# Reading a nanobody interface on a DUF4160 protein

The target is a DUF4160 domain-containing protein from Pseudomonadota. The site spans its N-terminus, an adjoining strand, nearby loops and a helical face.

Target sequence: MPTLLRIGAFRFYFYSHEPNGPPHVHVDRGAATMKVWLGSLEVASSRGFRAHEISGIVAMVEEHRGAFVGAWHGYFG

Starting nanobody: EVQLVESGGGLVQTGGSLRLSCTASGSISRFLVMGWYRQVPGTQYELVAGIFFDDVTVYEDSVKGRFTISRDNAKNTLYLQMNSLKPEDTGMYYCAGSYRRSDPESWGQGTQVTVSS

The predicted pose of the binder on its target:
């Protein structure tokens, strides 16, 4: 599962075995984890993050969305 | 695993410039993304700049306009041009990369950058 970026305690990555789903990114901080759809920026799942943290993470994903979509297609395409 | 080795760090005065190099033991075209990270001891790693396989770049806000990431695939080398250096840029700078397939993330050993006032 390739790491795309590390920003502070956050790690942005995706699984190498999920090629057929819509493009998405996983975000970890320690034991907390989150999945965000790159097309809609909607949170697919979240465990261990508080609501204000989720909003901040989505903002980070939005900031880097083009790079992450490009990486998704470069990896699976 | 591709080995990454950083160089080009040193002591420089405020306002000065440095160019960091990260030389890989193999082809850097194998990386999906490469980046520069920095750390002051006892703190978390801070992203400085990243470059994706398609040349899309990312910069931390505090370095935008001052730092430029680039790479030369023929030389298997990643670069960080650092201009207008400030004391807060002081830290150990690491080169890191993630492969295009399931390989683990690779990290260099770091090169020290010290900016004096």
């Amino acid at each position: 599962m390739p790491t795309l970026l590390r920003i502070g305690a956050f790690r942005f990555y995706f699984y190498s075995h999920e090629p057929n789903g819509p493009p998405h990114v996983h975000v970890d901080r320690g034991a907390a984890t989150m999945k965000v759809w790159l097309g809609s920026l909607e949170v697919a799942s979240s465990r261990g993050f508080r609501a204000h943290e989720i909003s901040g993470i989505v903002a980070m994903v939005e900031e880097h969305r083009g790079a992450f979509v490009g990486a998704w297609h470069g990896y699976f395409g | 695993e591709v080995q990454l080795v950083e160089s080009g760090g040193g002591l420089v005065q405020t306002g000065g410039s440095l160019r960091l190099s990260c030389t890989a033991s193999g082809s850097i075209s194998r990386f999906l993304v490469m980046g520069w990270y920095r750390q002051v001891p006892g703190t978390q790693y801070e992203l400085v700049a990243g470059i994706f396989f398609d040349d899309v770049t990312v910069y931390e806000d505090s370095v935008k306009g001052r730092f430029t990431i680039s790479r030369d695939n023929a030389k298997n080398t990643l670069y960080l041009q650092m201009n207008s250096l400030k004391p807060e840029d002081t830290g150990m700078y690491y080169c890191a990369g993630s492969y295009r397939r399931s390989d683990p993330e690779s990290w260099g050993q770091g090169t020290q950058v010290t900016v004096s006032s």

All structures and binding effects here are computed, and none has been tested experimentally. Numbering is sequential along each chain, rather than following an antibody scheme. Substitutions always belong to the binder, and each candidate is built on and compared with the running best, initially the starting nanobody.

## CDR2 and CDR3 at the helix and N-terminus

Q: Up, down or flat: binding after S98L, Y99Q and E105M?

A: Far down, by prediction, with no reliable pose. In CDR3, S98 hydrogen-bonds to the target's T3 backbone, E105 forms a salt bridge with target R6, and Y99 only grazes the target. Leucine and methionine cannot supply those polar side-chain contacts, though the blame cannot be apportioned.

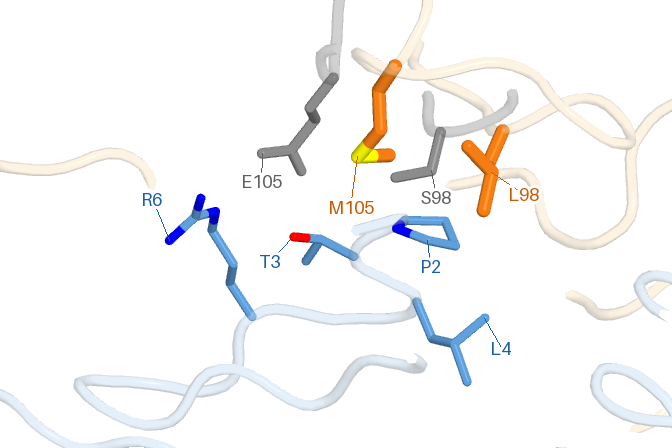
E105M and S98L near target P2, T3, L4 and R6, with old side chains gray, new ones orange and target residues blue. Each close-up shows one of several predicted models, with close polar atoms joined by dashes; some don't hold up in repeat predictions, and the text doesn't count them.

Q: How does F52L affect the bound state?

A: It is predicted to be greatly destabilised, and the placement becomes uncertain. F52 in CDR2 lies against target L4, L5, A67, F68 and A71. Leucine probably cannot fill this hydrophobic patch between strand and helix as a flat ring does.

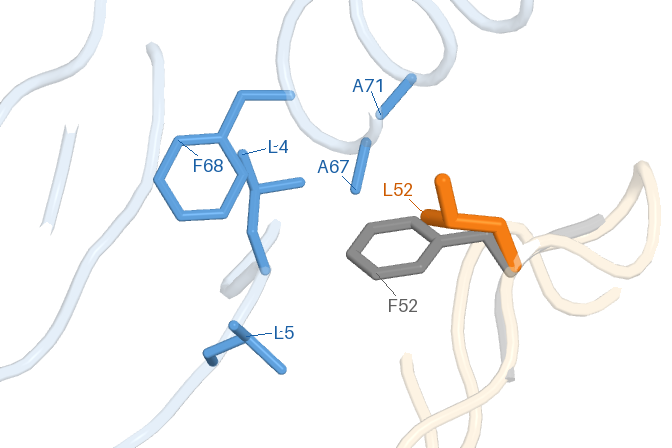
F52L laid onto the earlier pose, with target L4, L5, A67, F68 and A71.

Q: Should I expect F53L to boost binding?

A: No, expect little change. F53 rests on target G70 and G74. Leucine keeps only G74, while binder L32 and S98 pick up target L4 and P2, perhaps compensating. The running best stays.

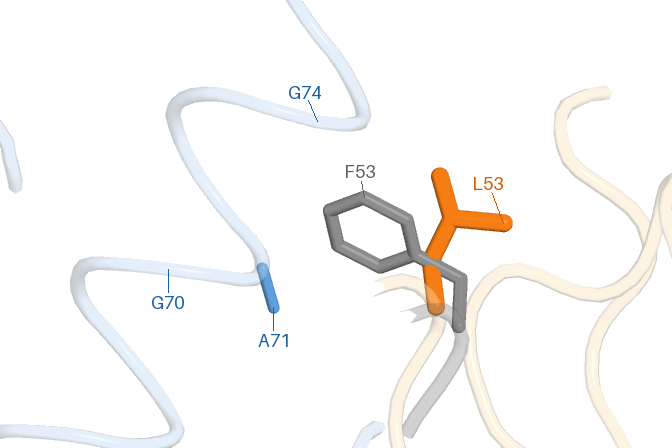
F53L beside target G70, A71 and G74.

Q: Weaker or stronger: the binder with R100G?

A: Much weaker in the model, which finds no dependable pose. R100 only brushes target G74 and Y75, so contacts do not explain this. Glycine here may make CDR3 too flexible.

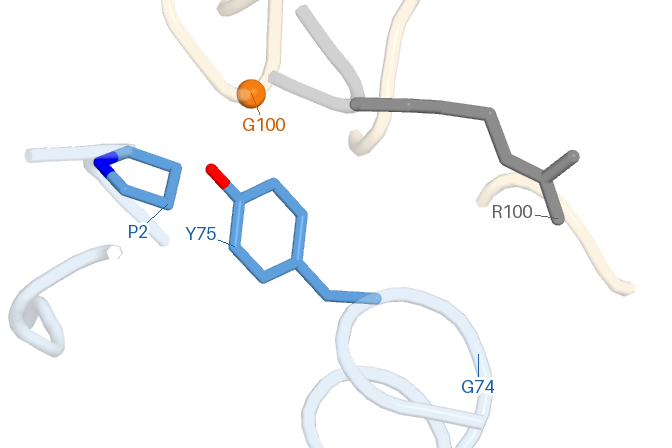
R100G near target P2, G74 and Y75.

Q: Are F52I and S102R together favourable or unfavourable?

A: Strongly unfavourable, by prediction, with no settled pose. Isoleucine removes the ring from the hydrophobic patch, and arginine adds bulk where S102 skims target S16 and Y75. Either could be responsible.

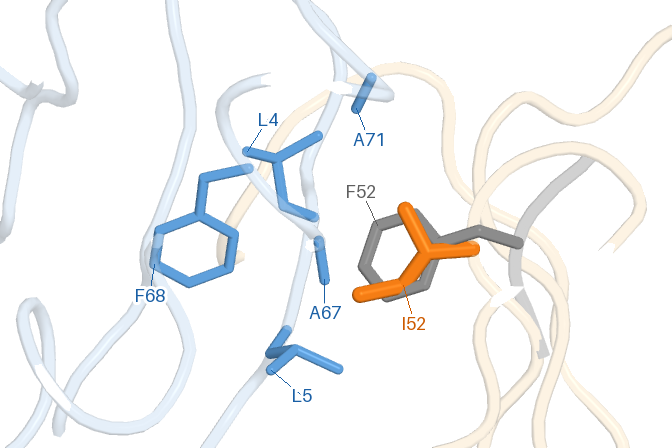
F52I laid onto the earlier pose, with target L4, L5, A67, F68 and A71.

Q: Before I order F53W, S98N and R101M, do they hurt binding?

A: Yes, predicted binding suffers badly and the pose is unresolved. Tryptophan may crowd the target helix, and asparagine may not reproduce serine's bond to target T3. R101 has only a glancing contact with target Y75.

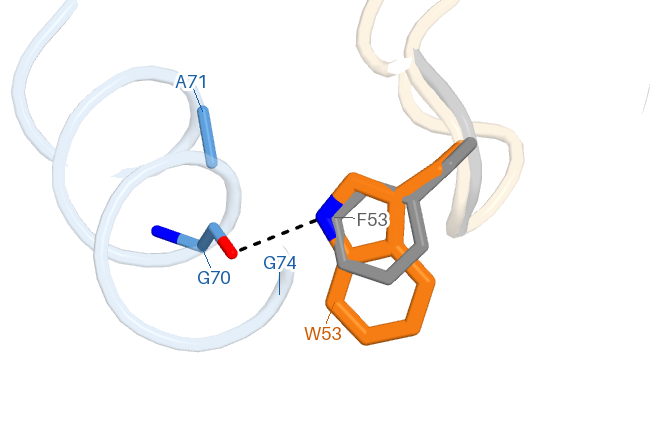
F53W beside target G70, A71 and G74.

Q: Does binding go up, down or stay flat after F53H?

A: Up, in the model. Histidine keeps the packing on target G74 and hydrogen-bonds to the backbone of G70. Glycines leave a helix backbone exposed, which probably suits a small polar ring. F53H joins the running best.

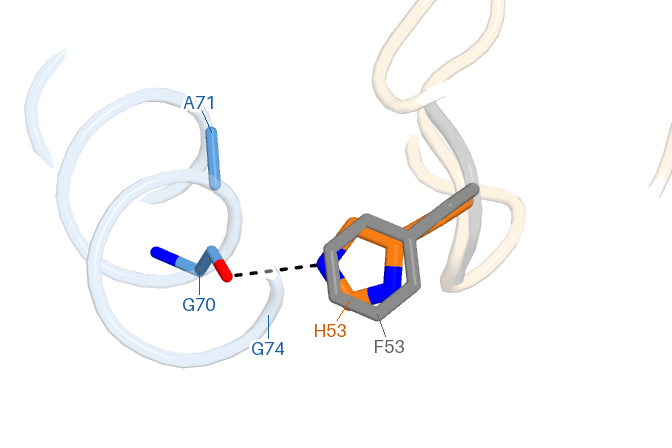
F53H beside target G70, A71 and G74.

Q: What do V56I, S98T and P104G do to the bound state?

A: They are predicted to stabilise it. I56 packs on target A67, as valine does. T98 retains serine's contact with target P2 and bond to the T3 backbone, and adds packing on T3. Position 104 makes no lasting contact either way, but glycine may let the loop resettle.

Elsewhere, binder L32 reaches target G74, the S102 backbone bonds to target Y75, and D103 bonds to target S16, while E105 loses its packing on target T3. All three substitutions carry forward and share the credit.

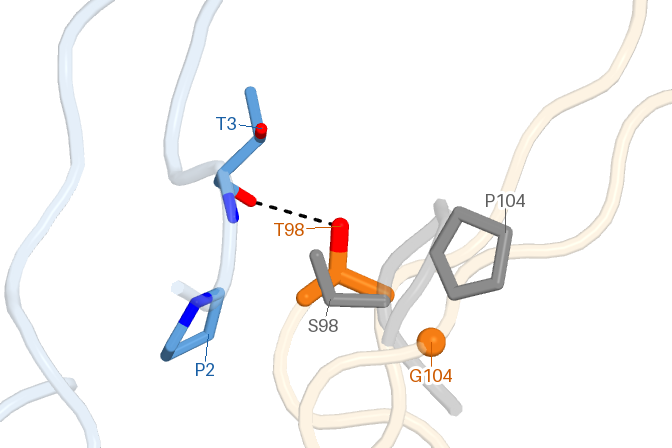
S98T and P104G with target P2 and T3.

## CDR1 and the rim of the site

Q: Is a boost likely from R30S?

A: No, predicted binding is about the same. Neither arginine nor serine engages the target steadily from this CDR1 position. The running best keeps R30.

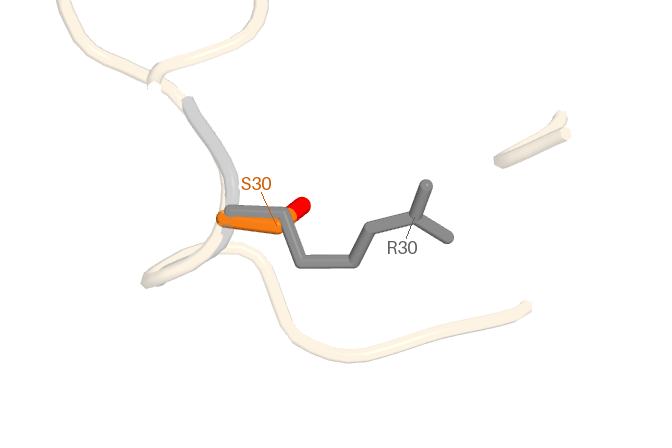
R30S, with no target residue close enough to draw.

Q: Is the binder weaker or stronger with L32Y?

A: Far weaker, by prediction, and no longer reliably placed. L32 nestles against target A71, G74 and Y75, where a larger, rigid ring probably does not fit.

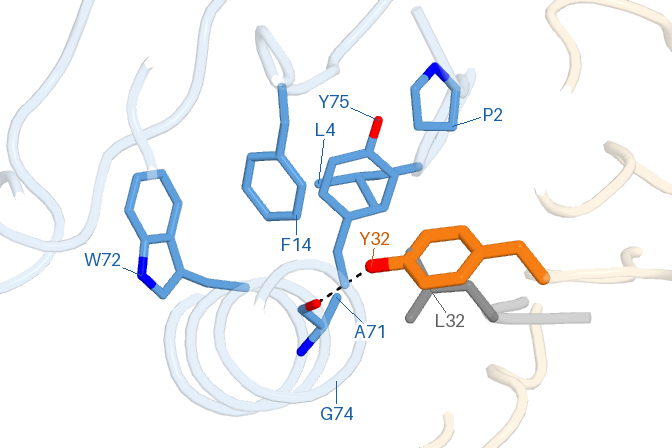
L32Y among target P2, L4, F14, A71, W72, G74 and Y75.

Q: State whether D54L is favourable or unfavourable for binding.

A: Very unfavourable in the model. D54 scarcely reaches target G70, and leucine makes no stable contact. However, neighbouring H53 loses its bond to the G70 backbone, suggesting that aspartate helps hold CDR2 in shape.

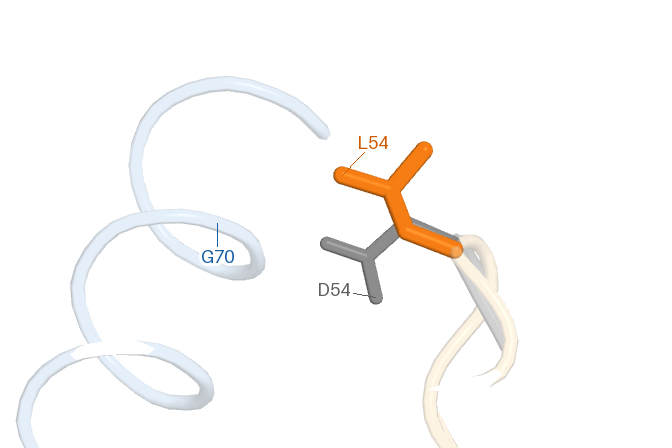
D54L near target G70.

Q: Would ordering L32F, V33P and T98G cost me binding?

A: Yes, a large loss is predicted, with no trustworthy pose. Position 32 again receives a ring, proline may distort the backbone where V33 meets target L4, and glycine removes the side chain that grips target P2 and T3. Their effects cannot be separated.

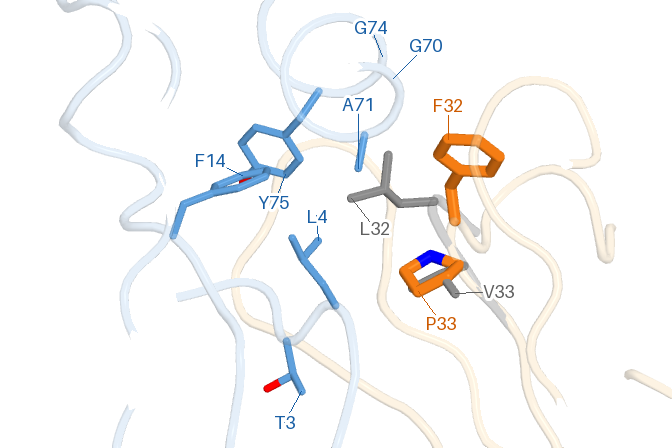
L32F and V33P laid onto the earlier pose, with target residues including L4, A71, G74 and Y75.

Q: Up, down or flat with R100T and S102G?

A: Up, by prediction. T100 just brushes target Y75, and G102 preserves the backbone bond to Y75, which needs no side chain. Binder D103 gains packing on target M1. Smaller residues may let CDR3 settle closer, though neither is tested alone. Both carry forward, so arginine itself appears dispensable at 100.

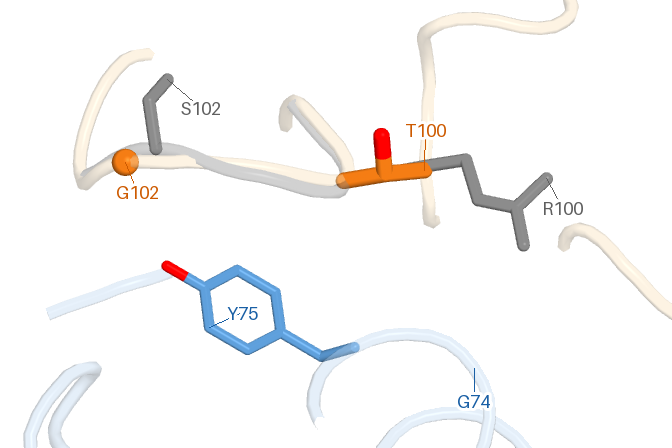
S102G and R100T near target G74 and Y75.

## The polar contacts of CDR3 and the CDR2 face

Q: How would you characterise the bound state with I56F, D103Y and E105P?

A: Severely destabilised in the model, with no clear pose. D103 hydrogen-bonds to target S16 and the M1 backbone, and tyrosine is unlikely to match that geometry. Proline cannot form the salt bridge with target R6, and phenylalanine may crowd target A67. Any of these could contribute.

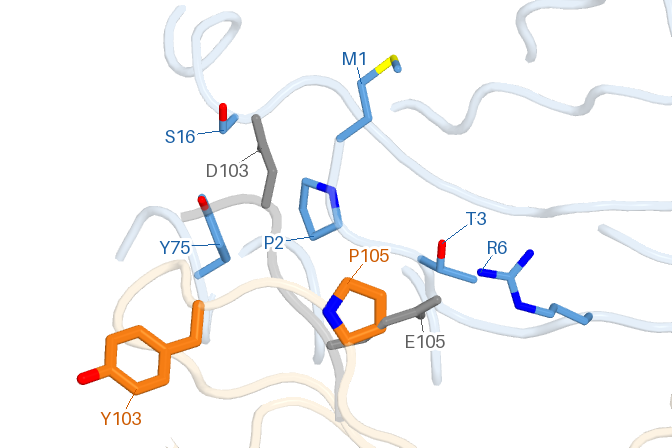
D103Y and E105P laid onto the earlier pose, with target M1, P2, T3, R6, S16 and Y75.

Q: Should I expect a gain from F52I and D103N?

A: No, expect a steep decline and an uncertain pose. The ring against target L5, A67, F68 and A71 is gone, as is the charge beside target M1. The earlier F52L result makes the ring the likelier cause, without proving it.

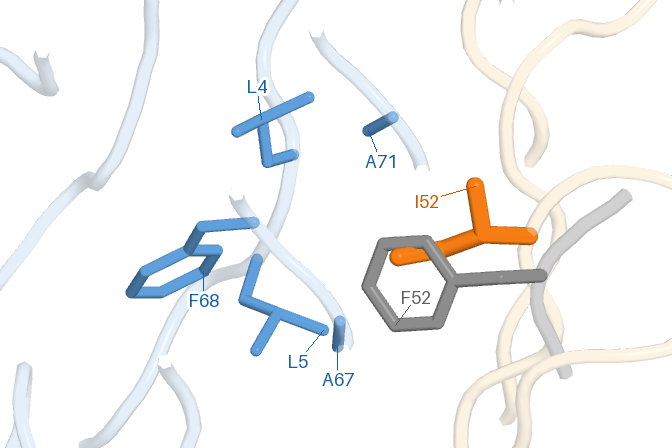
F52I with target L4, L5, A67, F68 and A71.

Q: Weaker or stronger with T98S, D103N and E105Q?

A: Much weaker, by prediction, although most contacts survive. S98 keeps the bond to target T3 but loses packing on P2 and T3. N103 retains aspartate's contacts. Q105 packs on target T3 and trades the R6 salt bridge for a hydrogen bond. Lost charge and lost packing may both matter.

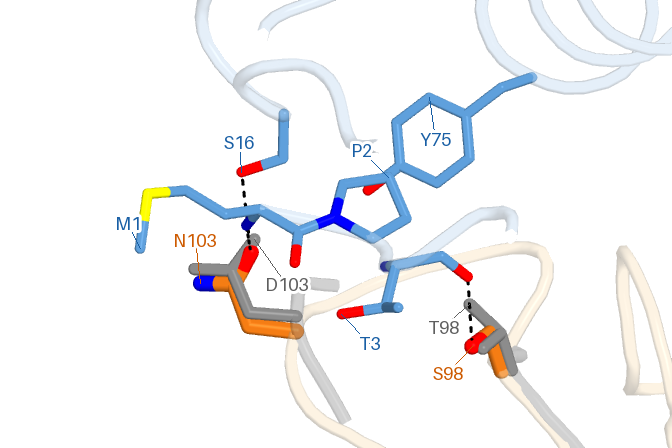
D103N and T98S with target M1, P2, T3, S16 and Y75.

Q: Favourable or unfavourable: H53F, T98V and D103S?

A: Highly unfavourable, as modelled. F53 packs on target G70 and G74 without the hydrogen bond. V98, lacking a hydroxyl, keeps only target P2. S103 hardly reaches target M1 and loses the bonds to M1 and S16. The combined loss of polar contacts is the likely cause.

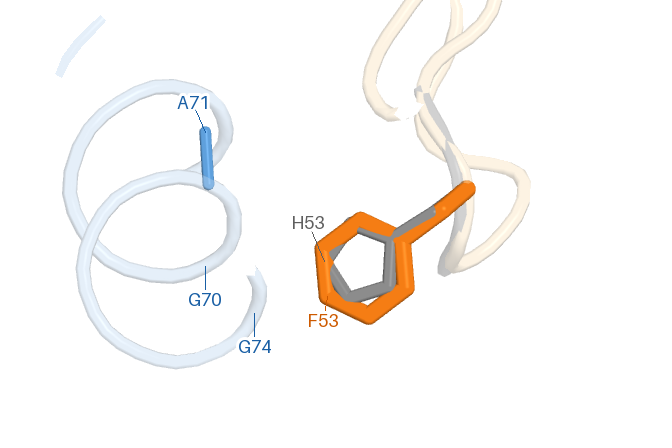
H53F beside target G70, A71 and G74.

Q: Before F52M, H53T and V58K go on the order sheet, do they hurt binding?

A: Yes, heavily in the prediction, which yields no convincing pose. Methionine replaces the ring, threonine may be too short to reach target G70, and lysine puts a charge where V58 packs on target L5 and H64. No single cause is isolated.

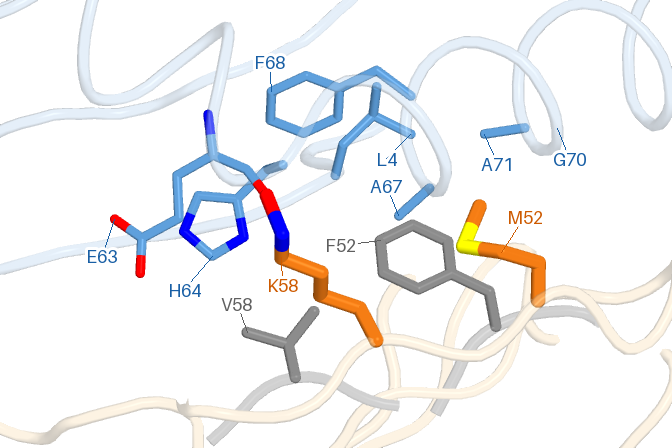
F52M and V58K with target L4, E63, H64, A67, F68, G70 and A71.

Q: Where does binding go after D54N, V58T and T98I?

A: Sharply down, by prediction, and the placement is doubtful. Asparagine may disturb the suspected CDR2 support from D54, threonine adds polarity against target L5, and isoleucine lacks the hydroxyl for target T3. These remain inferences about a joint result.

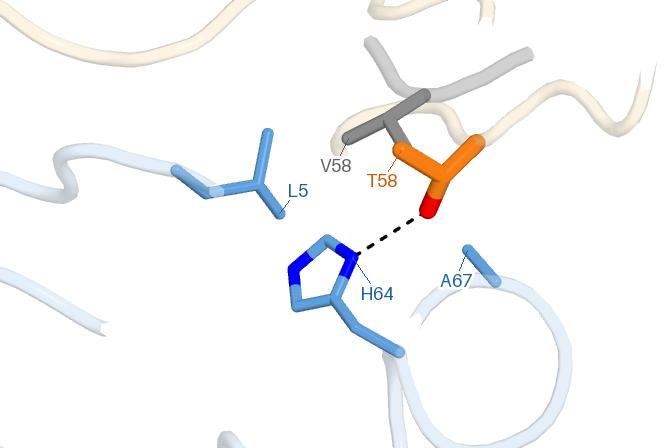
V58T near target L5, H64 and A67.

## What this target wants

The best design overall carries F53H, V56I, S98T, R100T, S102G and P104G. It is predicted to bind far better than the start, with a confidently modelled interface.

Final nanobody: EVQLVESGGGLVQTGGSLRLSCTASGSISRFLVMGWYRQVPGTQYELVAGIFHDDITVYEDSVKGRFTISRDNAKNTLYLQMNSLKPEDTGMYYCAGTYTRGDGESWGQGTQVTVSS

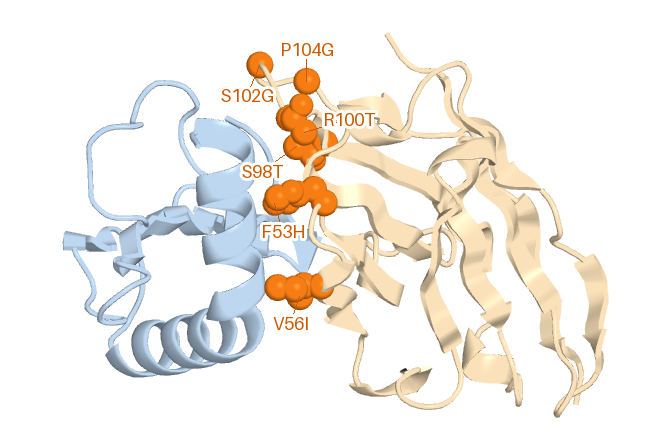
The final complex, with the target pale blue, the binder pale orange and the changed side chains as orange spheres.

The predictions favour a close hydrophobic fit along the target's strand and helix: an aromatic F52, compact L32, and aliphatic V33, I56 and V58. Histidine at 53 suits the exposed backbone of target G70, apparently supported by binder D54. Binder framework residues Y37, Q44, L47 and W107, never varied here, cover target L5, R6, I7 and A9.

In CDR3, they favour a hydroxyl at 98 for target T3, a small residue at 102 beside target Y75, and acidic residues at 103 and 105 for target M1, S16 and R6. Most of these preferences come from combined substitutions and are less certain.

The clearest predicted penalties come from leucine at 52 or 54, tyrosine at 32 and glycine at 100. Every candidate that removes the ring at 52, the hydroxyl at 98 or the charge at 103 or 105 also fares much worse in the models, so those changes are best avoided.